# A nanobody interface on a Trichinella immunoglobulin domain protein

A valine on one strand of the target, surrounded by side chains from the nanobody's CDR1 and CDR3 loops, was the most distinctive residue of the site. The target was a putative immunoglobulin domain protein from Trichinella, possibly a single domain of it. Every structure and outcome described here was computed, and none was measured.

Target sequence: MWLKENVSVTALSSAEMRGELQLRCDAEGYDEPLYRWYHNGHRLRRSERVTWRGRRLTVHAVTVHDNGVYSCEAENSAGIVRSFEDYVLSLPVR

Starting nanobody: DVQLVESGGGLVQAGGSLRLSCAASGFTVNDYYMYWGRQAPGKGREWVSGIFPGSDITAYASSVKGRFTISRDNAKNTLYLQMNNLKPEDTALYYCVKVDVRYSGGGATVGNKFYWGQGTQVTVSS

Predicted complex (target, then binder):
């Protein structure tokens, strides 16, 4: 059982106003980790707009209110790791 | 060239306070998302607190919320981390990070590029 340190959050697609934000938690471990997602340090809850499946987070119809830092935690029997190279969403606020 | 120089670390007793500084050059701190990270001995790197460009919007890891405060001084082009009620588990190398957000031609955010400082050591004794 092991869990790699220095986890990154990677965008799977570009994000634009009213579009879709797709992120991946790039954790590596054995056994397969369970994942938790955070926005600006607050744990994300599932909703019609915010969904995830394993290591992949989707935020639908993004606006400037979705700006900020997205981070993840990955947990298996070896422990818990938090992402370090998080993803910053910065849509224009003009 | 981008440079980030952290200072203000040291040895402090549990319950004490420290203020870390990150002097930036080669860019304007207020124009970029900036954050503090830390790495404890034998552990991976951990995001601690961030501050958004052009605003007072801040964010904190749950482990430090209510105890740590991030701020910047635009006149000095310097990022700060005020750390209060320090605990032994806060012992780590602390470093500041500049995040350069990358955009597509349509204005969509496509990724980030990170710039790191060398760090300043904080040691909290019990």
């Amino acid at each position: 059982m092991w869990l790699k340190e220095n986890v990154s959050v990677t965008a799977l697609s570009s994000a634009e106003m009213r579009g879709e934000l797709q992120l991946r938690c790039d954790a590596e471990g054995y056994d397969e980790p369970l994942y938790r997602w955070y926005h600006n340090g607050h744990r994300l809850r599932r909703s019609e707009r915010v969904t995830w499946r394993g290591r992949r987070l989707t935020v639908h119809a993004v606006t400037v209110h979705d700006n900020g830092v997205y981070s993840c935690e990955a947990e298996n029997s070896a422990g818990i790791v938090r992402s370090f190279e998080d993803y910053v969403l910065s849509l224009p606020v003009r | 060239d981008v440079q980030l120089v952290e200072s203000g670390g040291g040895l402090v007793q549990a319950g004490g306070s420290l203020r870390l500084s990150c002097a930036a050059s080669g860019f304007t701190v207020n124009d970029y998302y900036m954050y503090w990270g830390r790495q404890a001995p034998g552990k991976g790197r951990e995001w601690v607190s961030g501050i958004f460009p052009g605003s007072d919007i801040t964010a904190y890891a749950s482990s430090v919320k209510g105890r740590f405060t991030i701020s910047r001084d635009n006149a000095k082009n310097t990022l700060y981390l005020q750390m209060n009620n320090l605990k032994p588990e806060d012992t780590a190398l602390y470093y500041c990070v500049k995040v350069d957000v990358r955009y597509s031609g349509g204005g969509a955010t496509v990724g980030n590029k990170f710039y790191w400082g060398q760090g300043t050591q904080v040691t909290v004794s019990s």

Numbering runs sequentially along each chain, without an antibody scheme. In the starting model, that valine, target Val88, met binder Tyr33, Val99, Val101 and Asn112. CDR2 lay against target Asn40, part of CDR3 reached target Ser14 to Glu16, and framework residues covered target Phe84. Each mutant was compared with the parent sequence, meaning the best design up to that point.

## CDR3 at target Val88 and CDR2 at target Asn40

The first swap, Val101→Gly, removed a CDR3 side chain that rested on target Val88 and Ser90. It was predicted to diminish binding. No reliable complex emerged, perhaps because glycine both gave up nonpolar contact and loosened the loop.

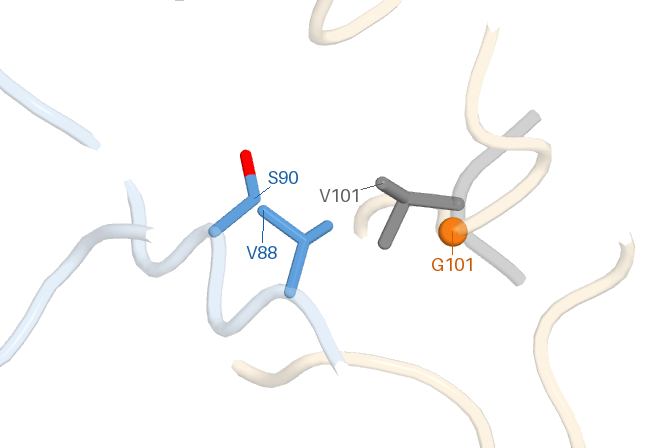
Val101→Gly, with the old side chain in gray, the new residue in orange, and target Val88 and Ser90 in blue. The close-ups each come from a single predicted structure, whose polar contacts are dashed; only those that persist from model to model count as bonds in the text.

Asn112→Trp replaced a CDR3 residue that lay against target Val88 and hydrogen-bonded to its backbone. The mutant ranked lower. Its placement was uncertain, but a bulky indole would probably struggle to reproduce the small amide's bond.

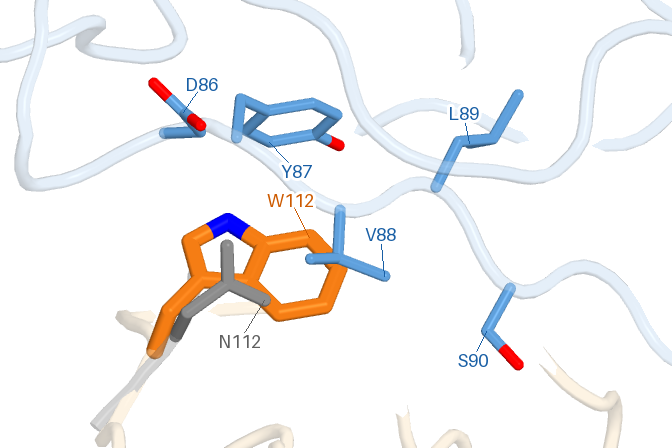
Asn112→Trp beside target residues Asp86 to Ser90.

In CDR2, Phe52→Asn exchanged a ring that touched target Asn40, Asn67 and Gly68 for a short polar group. This was computed to be unfavorable. The nanobody could not be positioned with confidence, and the loss of nonpolar surface was a plausible cause.

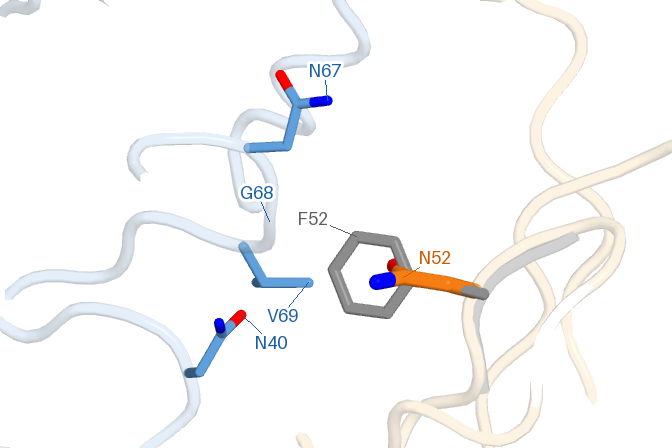
Phe52→Asn, laid onto the parent's pose, with target Asn40, Asn67, Gly68 and Val69.

Phe52→Tyr added a hydroxyl to the same ring. The swap was predicted to be neutral and was not kept. Tyrosine hydrogen-bonded to target Asn40 and contacted Asn40, Gly68 and Val69; the new bond may only have repaid the cost of taking the hydroxyl out of water.

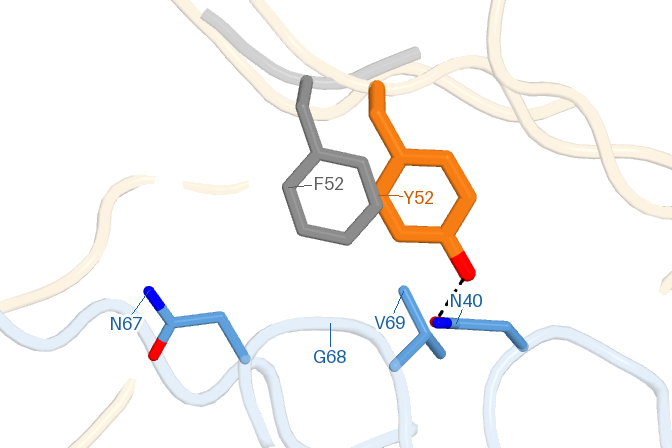
Phe52→Tyr near target Asn40, Asn67, Gly68 and Val69.

Val99→Ser altered another CDR3 residue in contact with target Val88 and was expected to hurt. The model gave no dependable arrangement. A small polar serine was presumably a poor partner for the target valine's methyl groups.

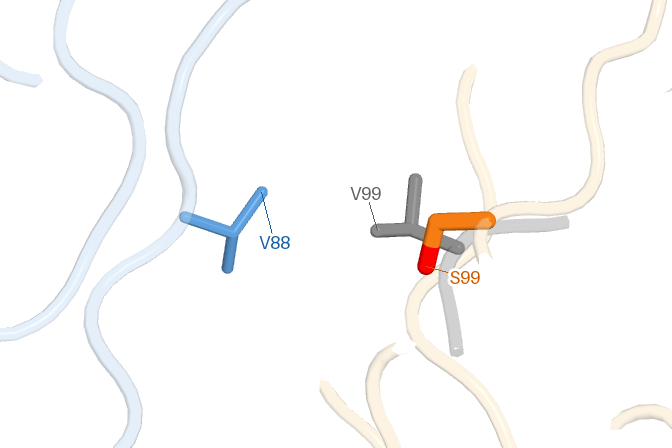
Val99→Ser next to target Val88.

Phe52→Leu put a branched aliphatic chain where the ring had met target Asn40, Asn67 and Gly68. It was predicted to boost binding, and this mutant became the parent sequence. Leucine kept the contact with target Asn40 and reached Val69 in place of the others. Its shape may have suited that valine better than a flat ring did, while supplying the nonpolar surface that asparagine lacked.

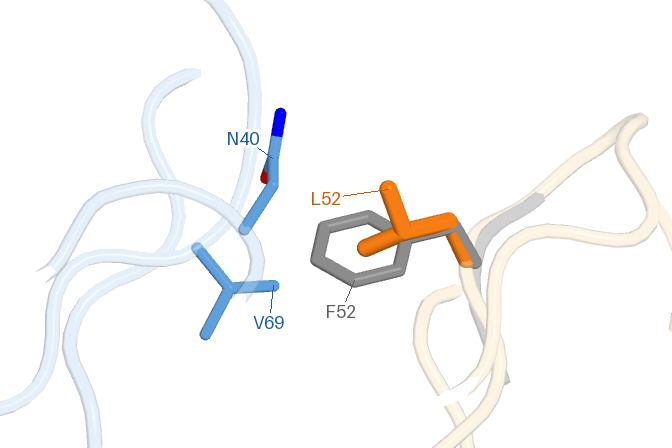
Phe52→Leu, with the old binder laid onto the new pose, beside target Asn40 and Val69.

## CDR3 between target Ser90 and Glu16

With Leu52 in place, Val101→Ser changed the valine lying on target Val88 and Ser90. The mutant ranked far lower. It had no trustworthy pose, but together with the glycine result it suggested that this position needed nonpolar bulk.

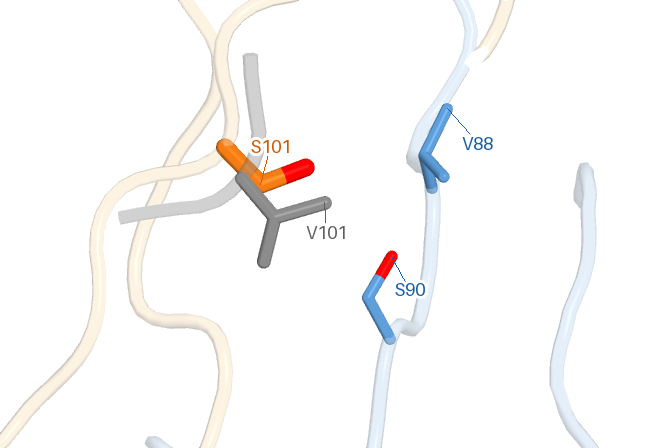
Val101→Ser with target Val88 and Ser90.

Ala108→Pro replaced a CDR3 alanine that touched target Glu16. It was predicted to be strongly deleterious, and the complex was left poorly defined. Proline restricts the backbone and lacks an amide hydrogen, so it may have distorted the stretch where neighboring binder Thr109 paired with the main chain of target Ala15.

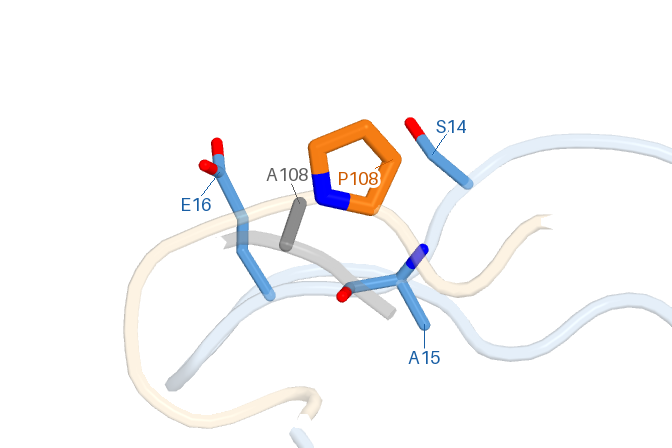
Ala108→Pro, superimposed on the parent's pose, with target Ser14, Ala15 and Glu16.

Asn112→Tyr acted on an asparagine that now contacted target Tyr87 as well as Val88, while still bonding to the Val88 backbone. The swap was computed to be highly unfavorable. As with tryptophan, no convincing pose was found, which suggested that a large aromatic group could not stand in for the compact amide.

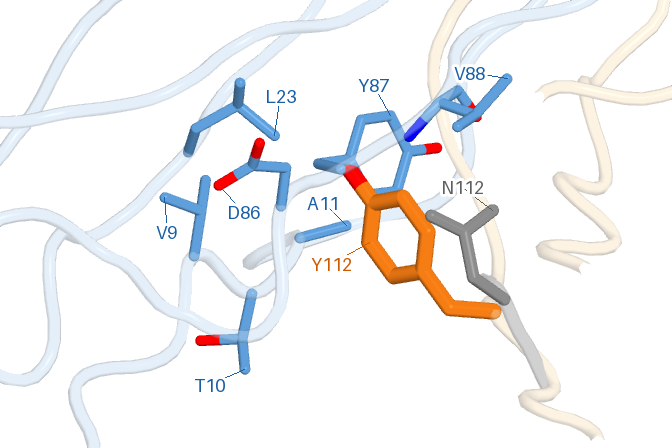
Asn112→Tyr, laid onto the parent's pose, among target residues including Asp86, Tyr87 and Val88.

Ala108→Val enlarged the side chain facing target Glu16. It was expected to help and was carried forward. Valine still touched Glu16, while binder Tyr103 gained contact with target Pro92, binder Thr109 added a hydrogen bond to the backbone of target Ala15, and binder Val110 drew away from target Ser14. Valine favors an extended backbone, which may have settled this stretch against the target in a way proline could not.

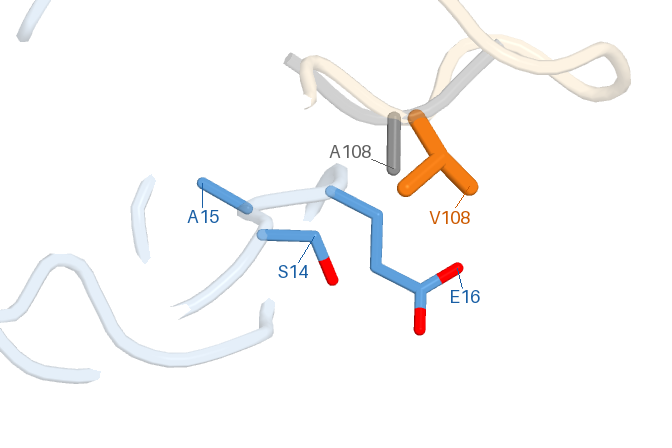
Ala108→Val alongside target Ser14, Ala15 and Glu16.

## Contacts with target Asn40, Glu85 and Ala15

In the parent sequence carrying Leu52 and Val108, Leu52→Tyr replaced the leucine set against target Asn40 and Val69. It was predicted to diminish binding sharply. Tyrosine touched only target Gly68. Binder Tyr35 also lost its hydrogen bond to the backbone of target Phe84, and binder Tyr103 and Phe114 parted from target Pro92 and Glu85, respectively. Such scattered losses suggested that the ring had shifted the whole nanobody.

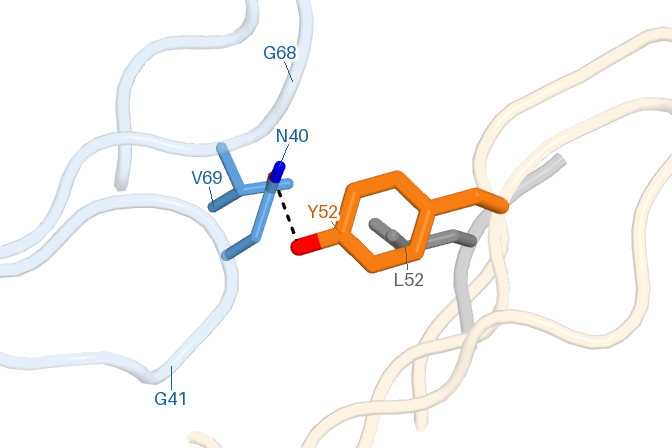
Leu52→Tyr near target Asn40, Gly41, Gly68 and Val69.

Phe114→Pro, toward the end of CDR3, removed a ring that leaned on target Glu85. The mutant ranked much lower and could not be placed reliably. Either the missing aromatic surface or proline's constraint on the backbone could have been responsible.

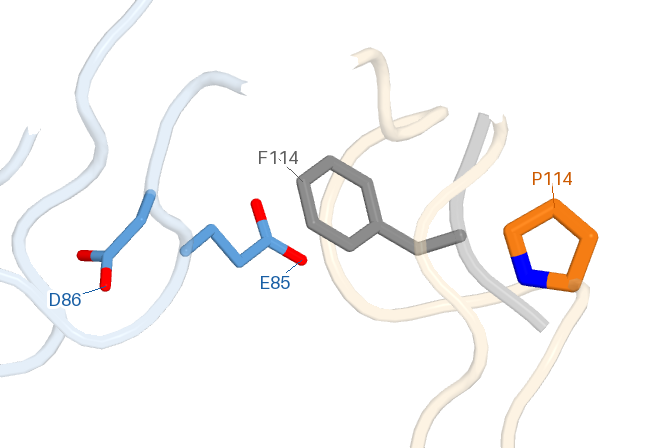
Phe114→Pro, overlaid on the parent's pose, with target Glu85 and Asp86.

Thr109→Val substituted a methyl for the hydroxyl of a residue that bonded to the backbone of target Ala15 through both its main chain and its side chain. The swap was predicted to be beneficial and entered the parent sequence. The main-chain bond survived, and valine now met target Leu89. Nonpolar contact with that leucine apparently outweighed the hydroxyl's bond, with little change in side-chain shape.

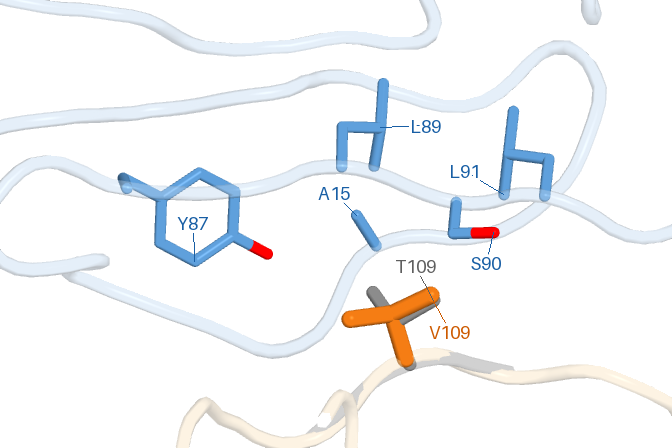
Thr109→Val among target residues including Ala15, Tyr87 and Leu89.

## The CDR loops around target Val88, Val69 and Ser14

Val101→Ser was tried in this new background, where the valine still covered target Val88 and Ser90. It was computed to be very unfavorable. Serine hydrogen-bonded to target Ser90 and the Val88 backbone, while binder Tyr103 traded its bond to the Ser90 side chain for simple contact. The new polar bonds seemed a poor exchange for the valine's packing.

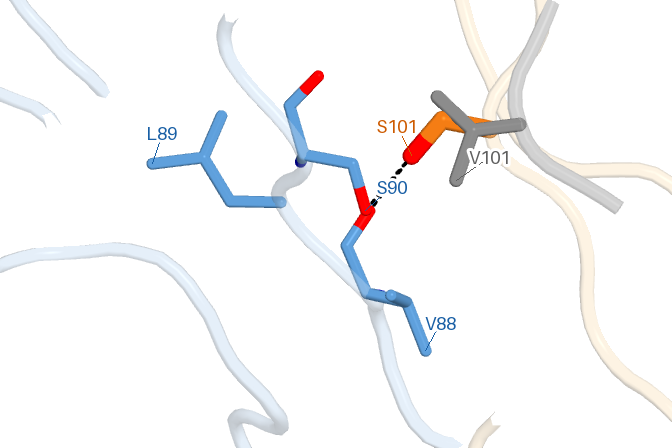
Val101→Ser against target Val88, Leu89 and Ser90.

Leu52→Tyr was also repeated, again replacing the contact with target Asn40 and Val69. It was expected to hurt considerably. This time tyrosine hydrogen-bonded to target Asn40 and to the backbones of Asn67 and Gly68, resting on the latter pair. However, the Val69 contact was gone and binder Tyr35 again lost its bond to target Phe84, so accommodating the ring probably came at a cost elsewhere.

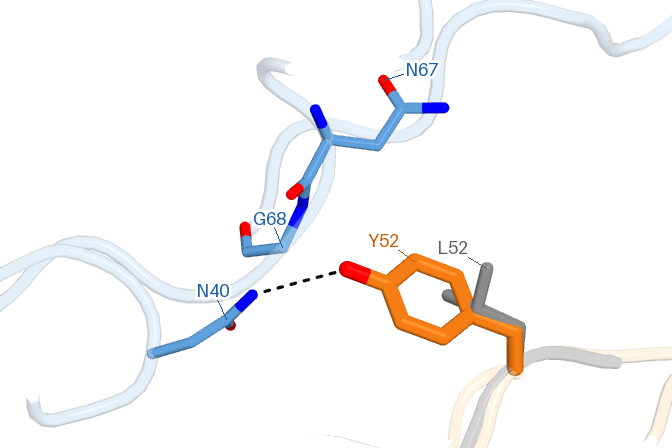
Leu52→Tyr, with the old binder laid onto the new pose, near target Asn40, Asn67 and Gly68.

Gly106→Ala added a methyl at a CDR3 position with no persistent target contact. The mutant ranked about level with the parent sequence and was not adopted. Alanine found no steady partner either, which likely explained the indifference.

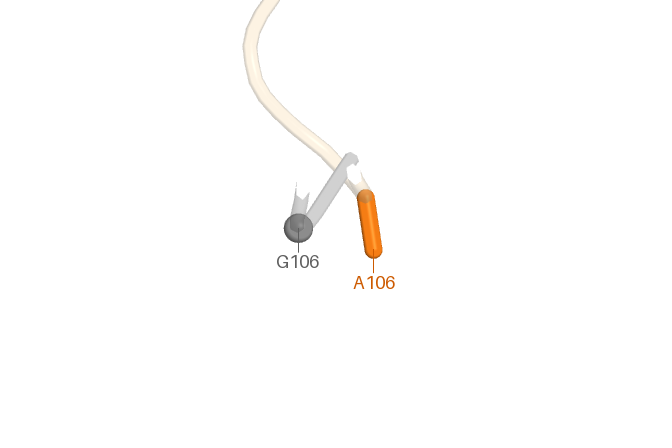
Gly106→Ala, with no target residue near enough to be drawn.

In CDR1, Tyr33→Arg put a long, positively charged side chain in place of a ring that spanned target Val69 and Val88. The swap was predicted to be severely deleterious. The model settled on no clear complex, but two valines would offer little compensation for burying a charge.

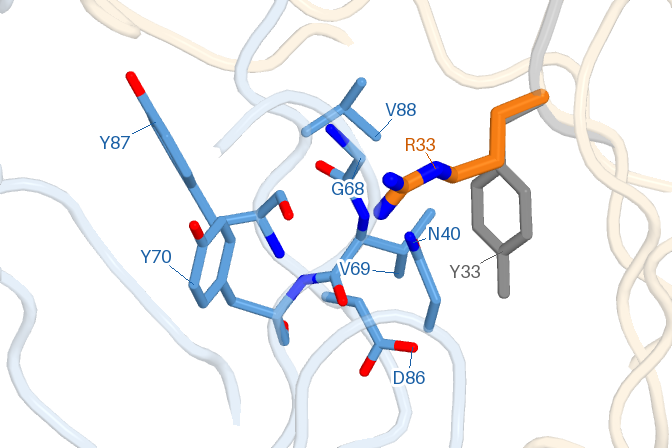
Tyr33→Arg, laid onto the parent's pose, among target residues including Val69, Asp86 and Val88.

Val110→Ala shortened a CDR3 side chain that by now only grazed target Ser14. It was predicted to be neutral, and the parent sequence stood. Alanine brushed Ser14 just as lightly, and binder Trp116 gained contact with target Phe84. The valine's extra bulk appeared to contribute little.

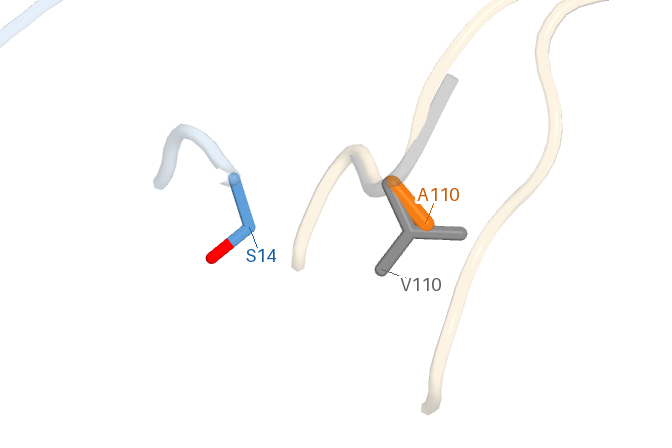
Val110→Ala beside target Ser14.

Tyr33→Ser kept a hydroxyl but took away the ring lying across target Val69 and Val88. The mutant ranked far lower. Serine reached only Val88. Binder Leu52 moved from target Asn40 and Val69 to Gly68, and binder Trp47 left target Arg82 for Val69 and Asp86. The neighbors seemed to have rearranged around the vacated space without making up for the ring.

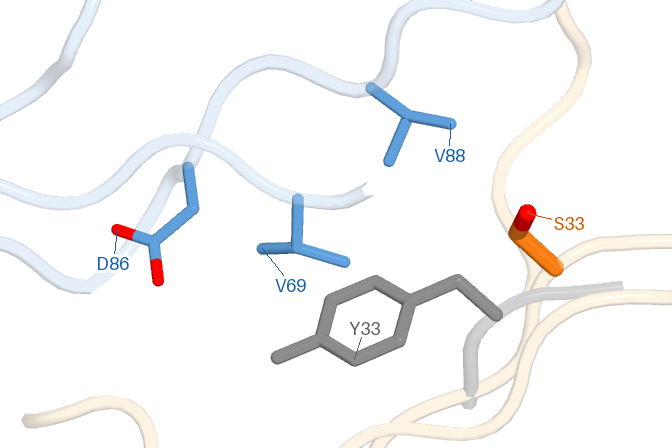
Tyr33→Ser with target Val69, Asp86 and Val88.

## The interface as a whole

The best design was Phe52→Leu + Ala108→Val + Thr109→Val. It ranked far higher than the starting nanobody, and its interface was predicted with confidence.

Final nanobody: DVQLVESGGGLVQAGGSLRLSCAASGFTVNDYYMYWGRQAPGKGREWVSGILPGSDITAYASSVKGRFTISRDNAKNTLYLQMNNLKPEDTALYYCVKVDVRYSGGGVVVGNKFYWGQGTQVTVSS

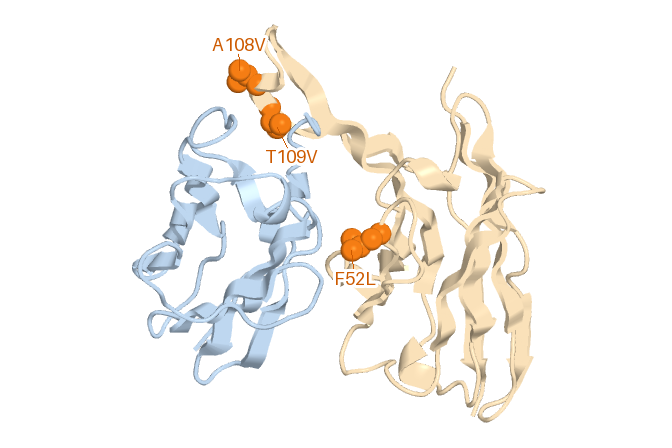
The final complex, with the target in pale blue, the binder in pale orange, and the side chains that differ from the start as orange spheres.

The predictions favored a nonpolar enclosure for target Val88, made of valines at binder positions 99 and 101 and an aromatic ring at 33 that also reached target Val69, with a compact asparagine at 112 bonding to the Val88 backbone. Around this core they favored branched aliphatic side chains: leucine at 52 against target Asn40 and Val69, valine at 108 beside target Glu16, and valine at 109, touching target Leu89 while its main chain paired with target Ala15. Binder Phe114 on target Glu85 was best retained, although only proline was tried there. Binder Tyr35, Gly44, Arg45, Trp47, Tyr103 and Trp116 completed the modelled interface but were never varied.

The predictions disfavored glycine or serine at 101, serine at 99, arginine or serine at 33, large aromatics at 112, asparagine or tyrosine instead of leucine at 52, and proline at 108 or 114. Alanine at 106 or 110 made little difference. At positions 52, 101 and 109 alike, well-fitted nonpolar contact was computed to serve this target better than additional side-chain hydrogen bonds.